An aspartate projects from a helix of the bacterial BrnT family toxin, beside a run of strands rich in nonpolar side chains. Together they form the site addressed here by a nanobody.

Target sequence: MNIHEFIWNDDIIYHIARHNVDPEEVEEVCFGKPIIVKNKQASKGLNLTYYALGKTESGRYLFVMFIYFKNSRAMVVTARDMDENERKYYRRQSNND

Starting nanobody: QWQLVESGGGLVQAGGSLRLSCTASGFTSRVDYMGWYRQTAGNEREWVAFISYGGSATYADSVKGRFTISRDNAKNTVYLQMNSLKPEDTAVYYCAAIPLRKNPTLHWGQGTPVTVSS

All structures and outcomes are computed, and each verdict reflects a predicted interface score, not a measured affinity. Numbering is sequential along each chain and follows no antibody scheme.

Initially, the binder's CDR2 loop meets that aspartate, Asp11, while CDR3 covers target Met65 and Val77 and the framework rests against target Leu46 and Leu48. Each variant makes swaps in the best binder so far, called the template.

The first variant, Arg30 to Asn, Ser52 to Glu and Pro104 to Leu, scores far below the template. No reliable pose emerges. Glu52 may repel target Asp11, to which the serine hydrogen-bonds, and leucine may fit poorly in the proline's place on target Met65, Val77 and Thr78.

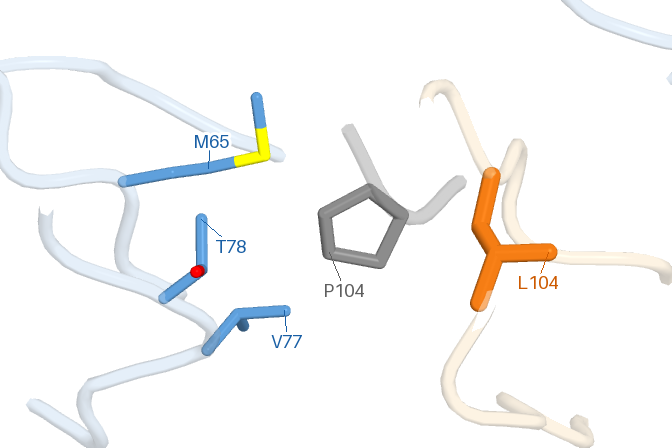
Pro104 to Leu, overlaid on the template's pose beside Met65, Val77 and Thr78, with the old side chain gray, the new orange and target residues blue. Throughout, dashed lines are the polar contacts of just the one model drawn; the description keeps to bonds found in a majority of the models.

Leu100 to Asn, in CDR3, is inferior by the score. Leucine lies against target His15 and Val77, whereas asparagine finds no lasting partner. Binder Arg101 takes over those contacts, apparently an inadequate substitute for nonpolar packing.

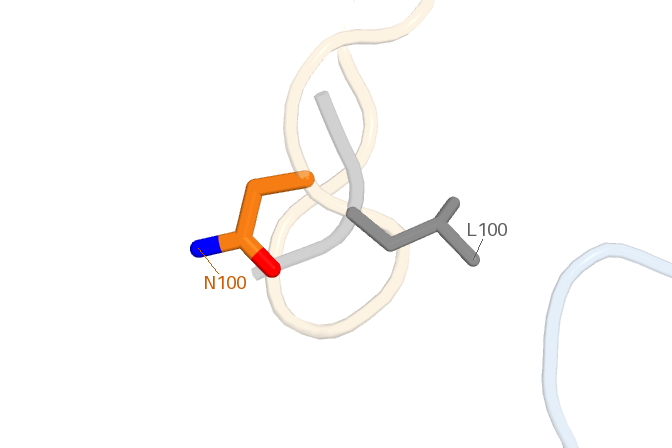
Leu100 to Asn, with the template overlaid on the new pose and no target residue near enough to draw.

Combining Ser52 to Lys, Tyr53 to Asn and Leu100 to Gln is predicted to be strongly deleterious. The binder cannot be placed with confidence. Although lysine complements target Asp11 in charge, it may be too long here, and position 100 again turns polar.

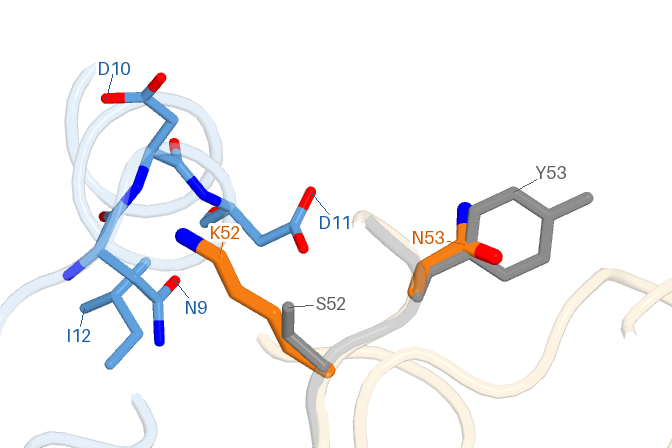
Ser52 to Lys and Tyr53 to Asn, overlaid on the template's pose near target Asn9, Asp10, Asp11 and Ile12.

Gly54 to Ala with Asn103 to Ile scores below the template. Position 54 keeps its backbone hydrogen bond to target Asp11, but isoleucine cannot reproduce the asparagine's bond to target Arg80, one possible cause.

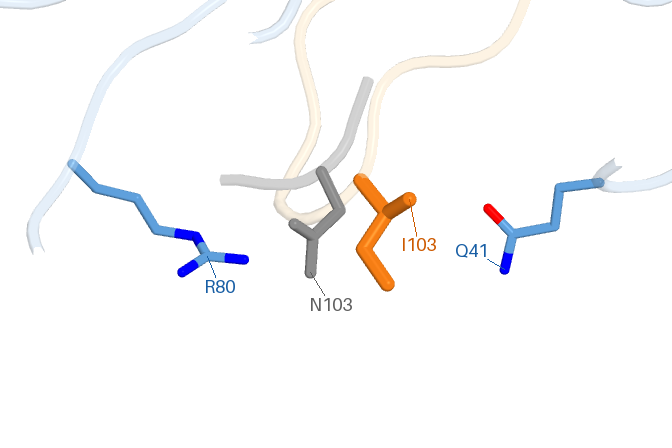
Asn103 to Ile, with target Gln41 and Arg80.

Tyr33 to Ala, in CDR1, is far inferior by the score. The tyrosine hydrogen-bonds to target Asn9 and covers Ile12 and Met75. With only a methyl group left, the pose becomes uncertain, suggesting that this position needs bulk.

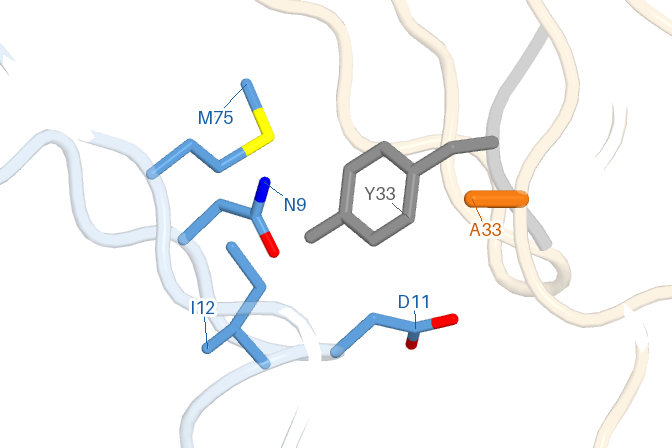
Tyr33 to Ala, with target Asn9, Asp11, Ile12 and Met75.

Two CDR3 swaps, Lys102 to His and Leu106 to Met, are together predicted to be beneficial, and both enter the template. Position 102 lets go of target Arg80, but methionine reaches target Ile67, whereas leucine only grazes the surface. The longer, flexible chain plausibly helps, though neither swap is tested alone.

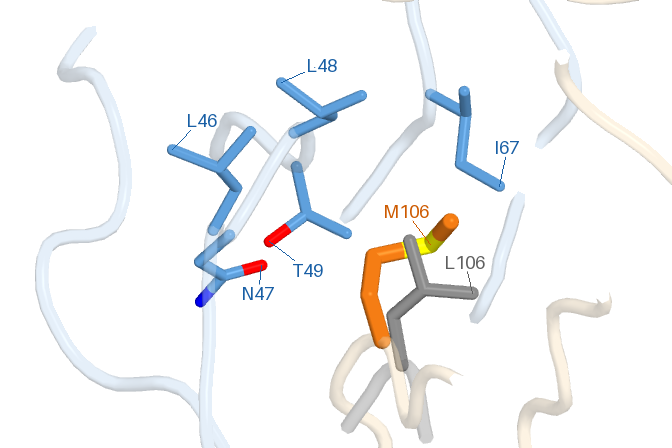
Leu106 to Met, with target Leu46, Asn47, Leu48, Thr49 and Ile67.

A variant carrying Tyr33 to Phe, Asn103 to Leu and His107 to Asp scores below this new template. Phenylalanine still covers target Ile12 and Met75 but lacks the hydroxyl that bonds to Asn9. Leu103 meets target Phe63, Asp107 stays peripheral, and binder Leu100 leaves target Val77. No single cause can be assigned.

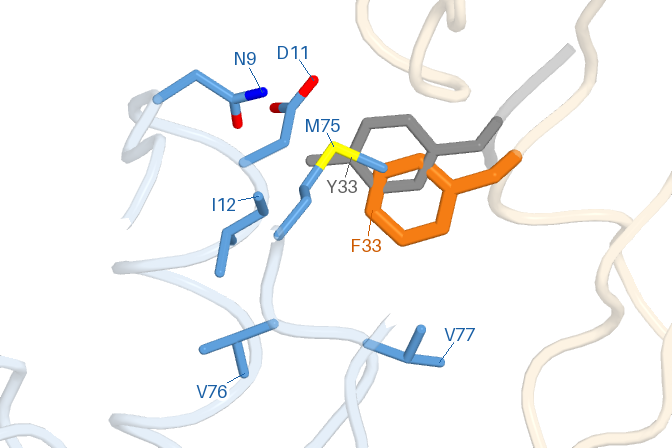
Tyr33 to Phe, with target Asn9, Asp11, Ile12, Met75, Val76 and Val77.

Ile98 to Pro is predicted to be strongly deleterious. Isoleucine seats the start of CDR3 on target Ile67 and Val77, and the variant has no dependable pose. Proline probably removes that packing and distorts the backbone.

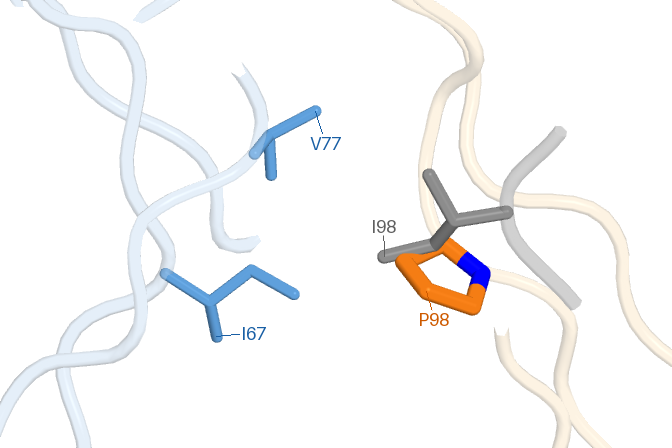
Ile98 to Pro, with target Ile67 and Val77.

Pairing Tyr33 to Ile with Asn103 to Tyr is predicted to be neutral, and the template stands. Isoleucine merely brushes target Asn9, Asp11 and Met75, while Tyr103 gains contact with target Phe63. A loss and a gain may cancel, or both swaps may matter little.

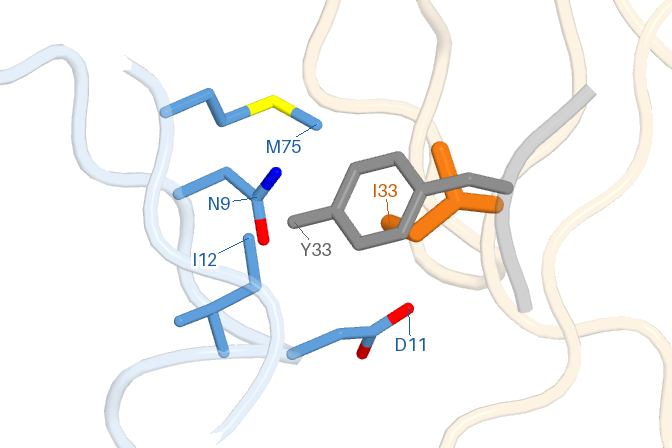
Tyr33 to Ile, with target Asn9, Asp11, Ile12 and Met75.

With Thr105 to Phe and Met106 to Ser, the binder is inferior by the score. Phenylalanine meets target Gln41, and serine hydrogen-bonds to the backbone of target Leu48. These additions seem not to repay the loss of methionine's nonpolar contact with target Ile67.

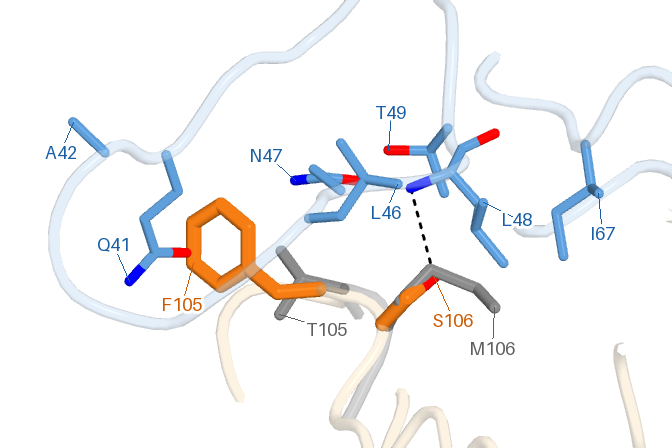
Met106 to Ser and Thr105 to Phe, with target Gln41, Ala42, Leu46, Asn47, Leu48, Thr49 and Ile67.

Tyr33 to Leu scores above the template and is carried forward. Leucine only skims target Asn9 and Met75, and binder Ser52 and Gly54 lose their hydrogen bonds to target Asp11, so local contacts do not explain the gain. It may reflect resettling of CDR3, where Leu100 now touches target Asp11 and Pro104 regains target Thr78.

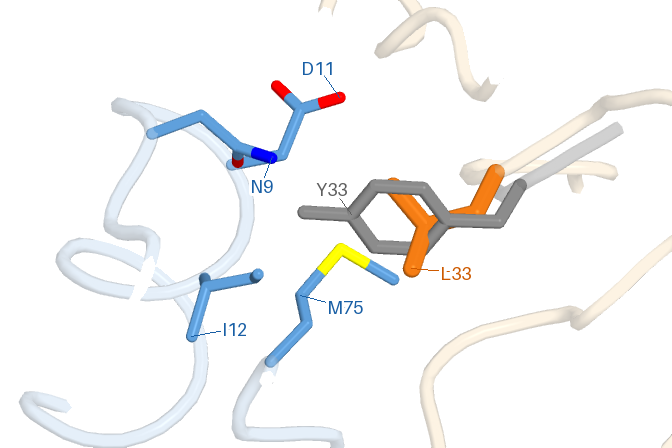
Tyr33 to Leu, with target Asn9, Asp11, Ile12 and Met75.

Thr58 to Asn together with Asn103 to Tyr is predicted to be deleterious. Position 58, in CDR2, stays against target Ile7, and Tyr103 again reaches target Phe63. The contacts offer no clear reason for the decline.

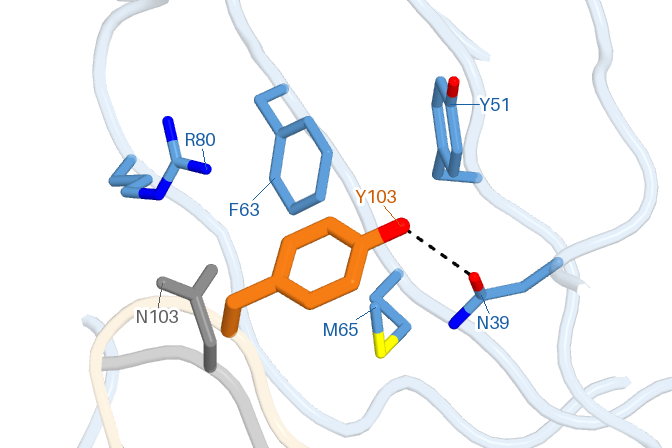
Asn103 to Tyr, with target Asn39, Tyr51, Phe63, Met65 and Arg80.

The combination of Leu33 to Ser, Thr58 to Val and His102 to Asn scores far below the template. Valine preserves contact with target Ile7, but serine holds nothing steadily, and Asn102 gives up the hydrogen bond and packing that histidine by now makes with target Arg80. Either change could contribute, and the small serine recalls alanine at the same position.

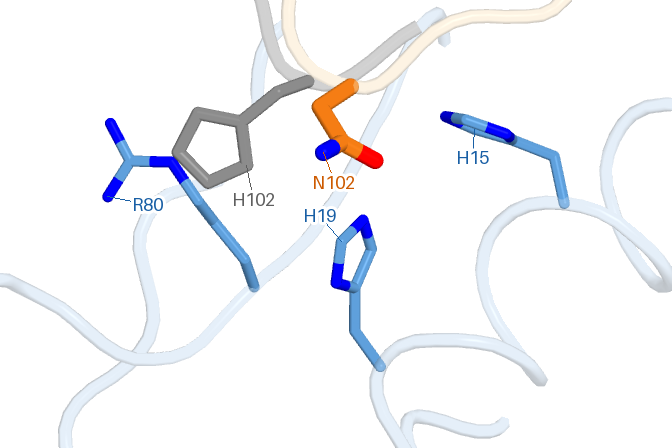
His102 to Asn, with target His15, His19 and Arg80.

Met106 to Ile scores about level with the template and is not retained. Both side chains lie against target Leu48, Thr49 and Ile67, suggesting that another nonpolar residue of similar size can serve.

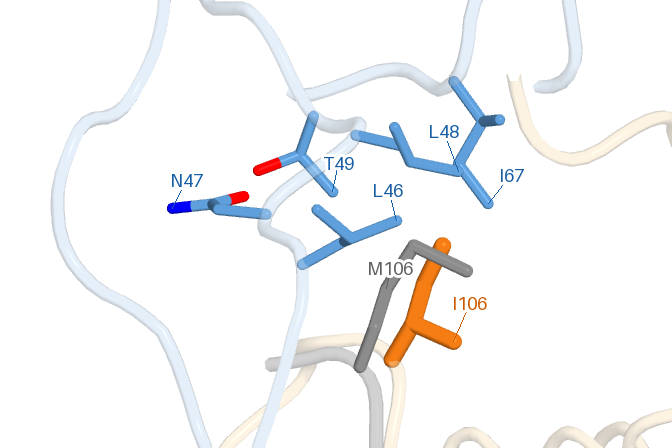
Met106 to Ile, with target Leu46, Asn47, Leu48, Thr49 and Ile67.

Ser52 to Asn, Arg101 to Tyr and Met106 to Val yield a variant far inferior by the score. Position 52 loses touch with target Asn9, and position 101 loses a backbone hydrogen bond to target His15. Valine appears too short to reach target Ile67, though its share of the decline is unknown.

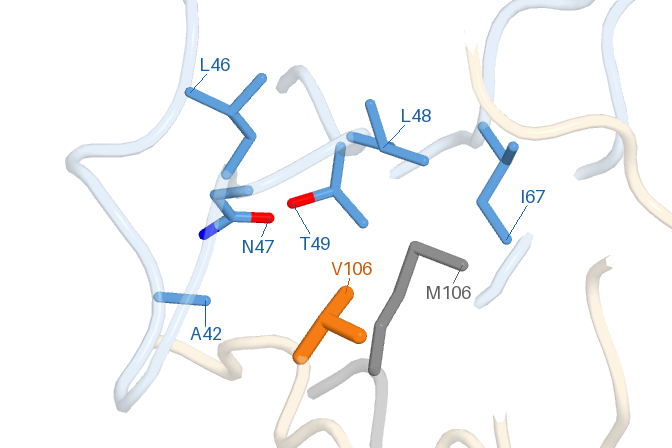
Met106 to Val, with target Ala42, Leu46, Asn47, Leu48, Thr49 and Ile67.

On its own, Arg30 to Asn in CDR1 scores below the template. Arginine makes only glancing contact with target Asp11, and asparagine has no steady partner. Lost electrostatic attraction is a possible explanation.

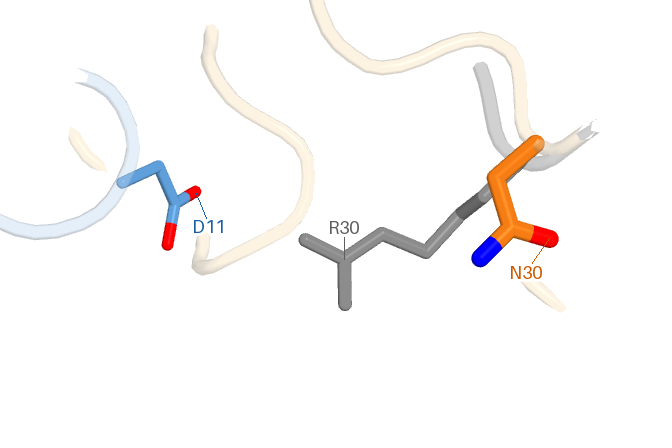
Arg30 to Asn, with target Asp11.

The variant with Ser52 to Ala, Pro99 to Val and Asn103 to Tyr is superior by the score and becomes the template. The pose shifts, and Tyr103 now lies against target Tyr51 and Phe63 while hydrogen-bonding to Glu86, a setting suited to both its ring and its hydroxyl. Ala52 stays on target Asp11, the backbones of binder Gly55 and Ser56 bond to target Asp11 and Asn9 respectively, and Val99 makes no stable contact. Since Tyr103 brings no net gain in earlier variants, its value probably depends on the accompanying swaps.

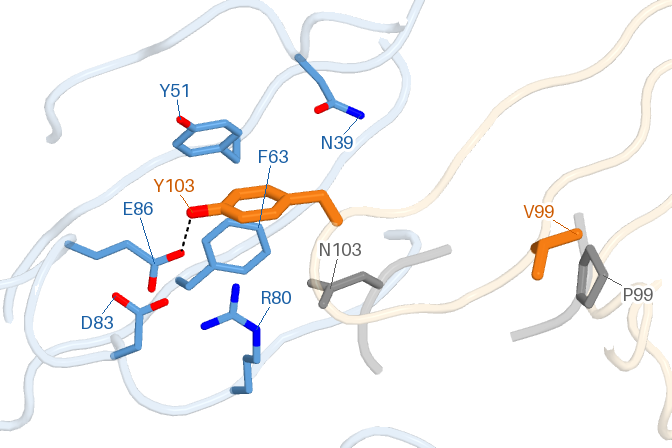
Asn103 to Tyr and Pro99 to Val, with target Asn39, Tyr51, Phe63, Arg80, Asp83 and Glu86.

Phe50 to Tyr with Pro104 to Asn is predicted to be strongly deleterious. In another shifted pose, Tyr50 keeps target Ile67 and Met75 and adds Phe69. Asn104, however, forfeits the proline's packing against target Met65, Val77 and Thr78 and its backbone bond to Asn39, making it the likelier cause.

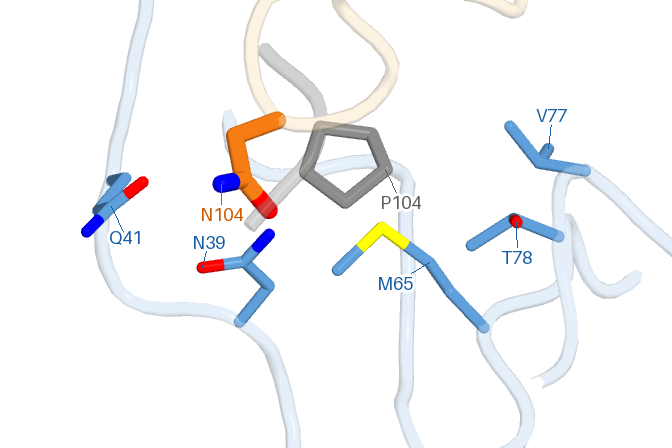
Pro104 to Asn, with target Asn39, Gln41, Met65, Val77 and Thr78.

The best design therefore carries Leu33, Ala52, Val99, His102, Tyr103 and Met106. It scores far above the starting nanobody, and its interface is predicted with confidence.

Final nanobody: QWQLVESGGGLVQAGGSLRLSCTASGFTSRVDLMGWYRQTAGNEREWVAFIAYGGSATYADSVKGRFTISRDNAKNTVYLQMNSLKPEDTAVYYCAAIVLRHYPTMHWGQGTPVTVSS

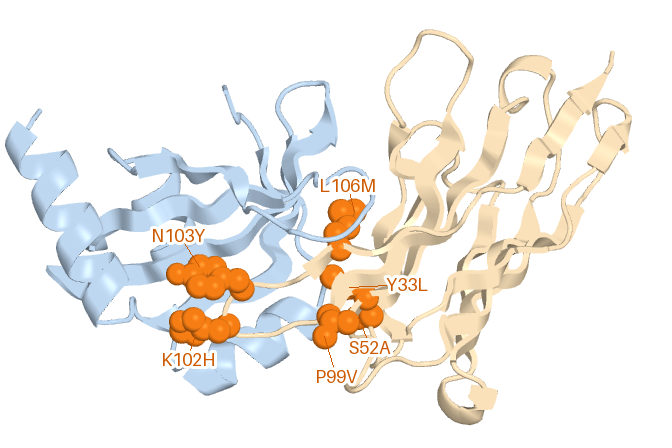
The final complex, with the target pale blue, the binder pale orange and side chains that differ from the start as orange spheres.

The predictions favor a binder whose CDR3 covers the target's strands with nonpolar side chains: Ile98 and Leu100 around target Val77, Pro104 on target Met65, and methionine or isoleucine at 106 beside target Leu48. Alongside these, they favor rings that can also hydrogen-bond, with His102 facing target Arg80 and Asp83 and, in the company of Ala52 and Val99, Tyr103 facing target Tyr51, Phe63 and Glu86. Near target Asp11 and Ile12, the preferred binder has leucine at 33, a small residue at 52 and arginine at 30. Its framework contacts, including the salt bridge from Asp61 to target Arg73, are present in both the starting and final models but remain untested.

The swaps to avoid, on single changes, are alanine at 33, proline at 98 and asparagine at 30 or 100. Combined swaps argue less directly against larger residues at 52, short ones at 106 and any replacement of Pro104.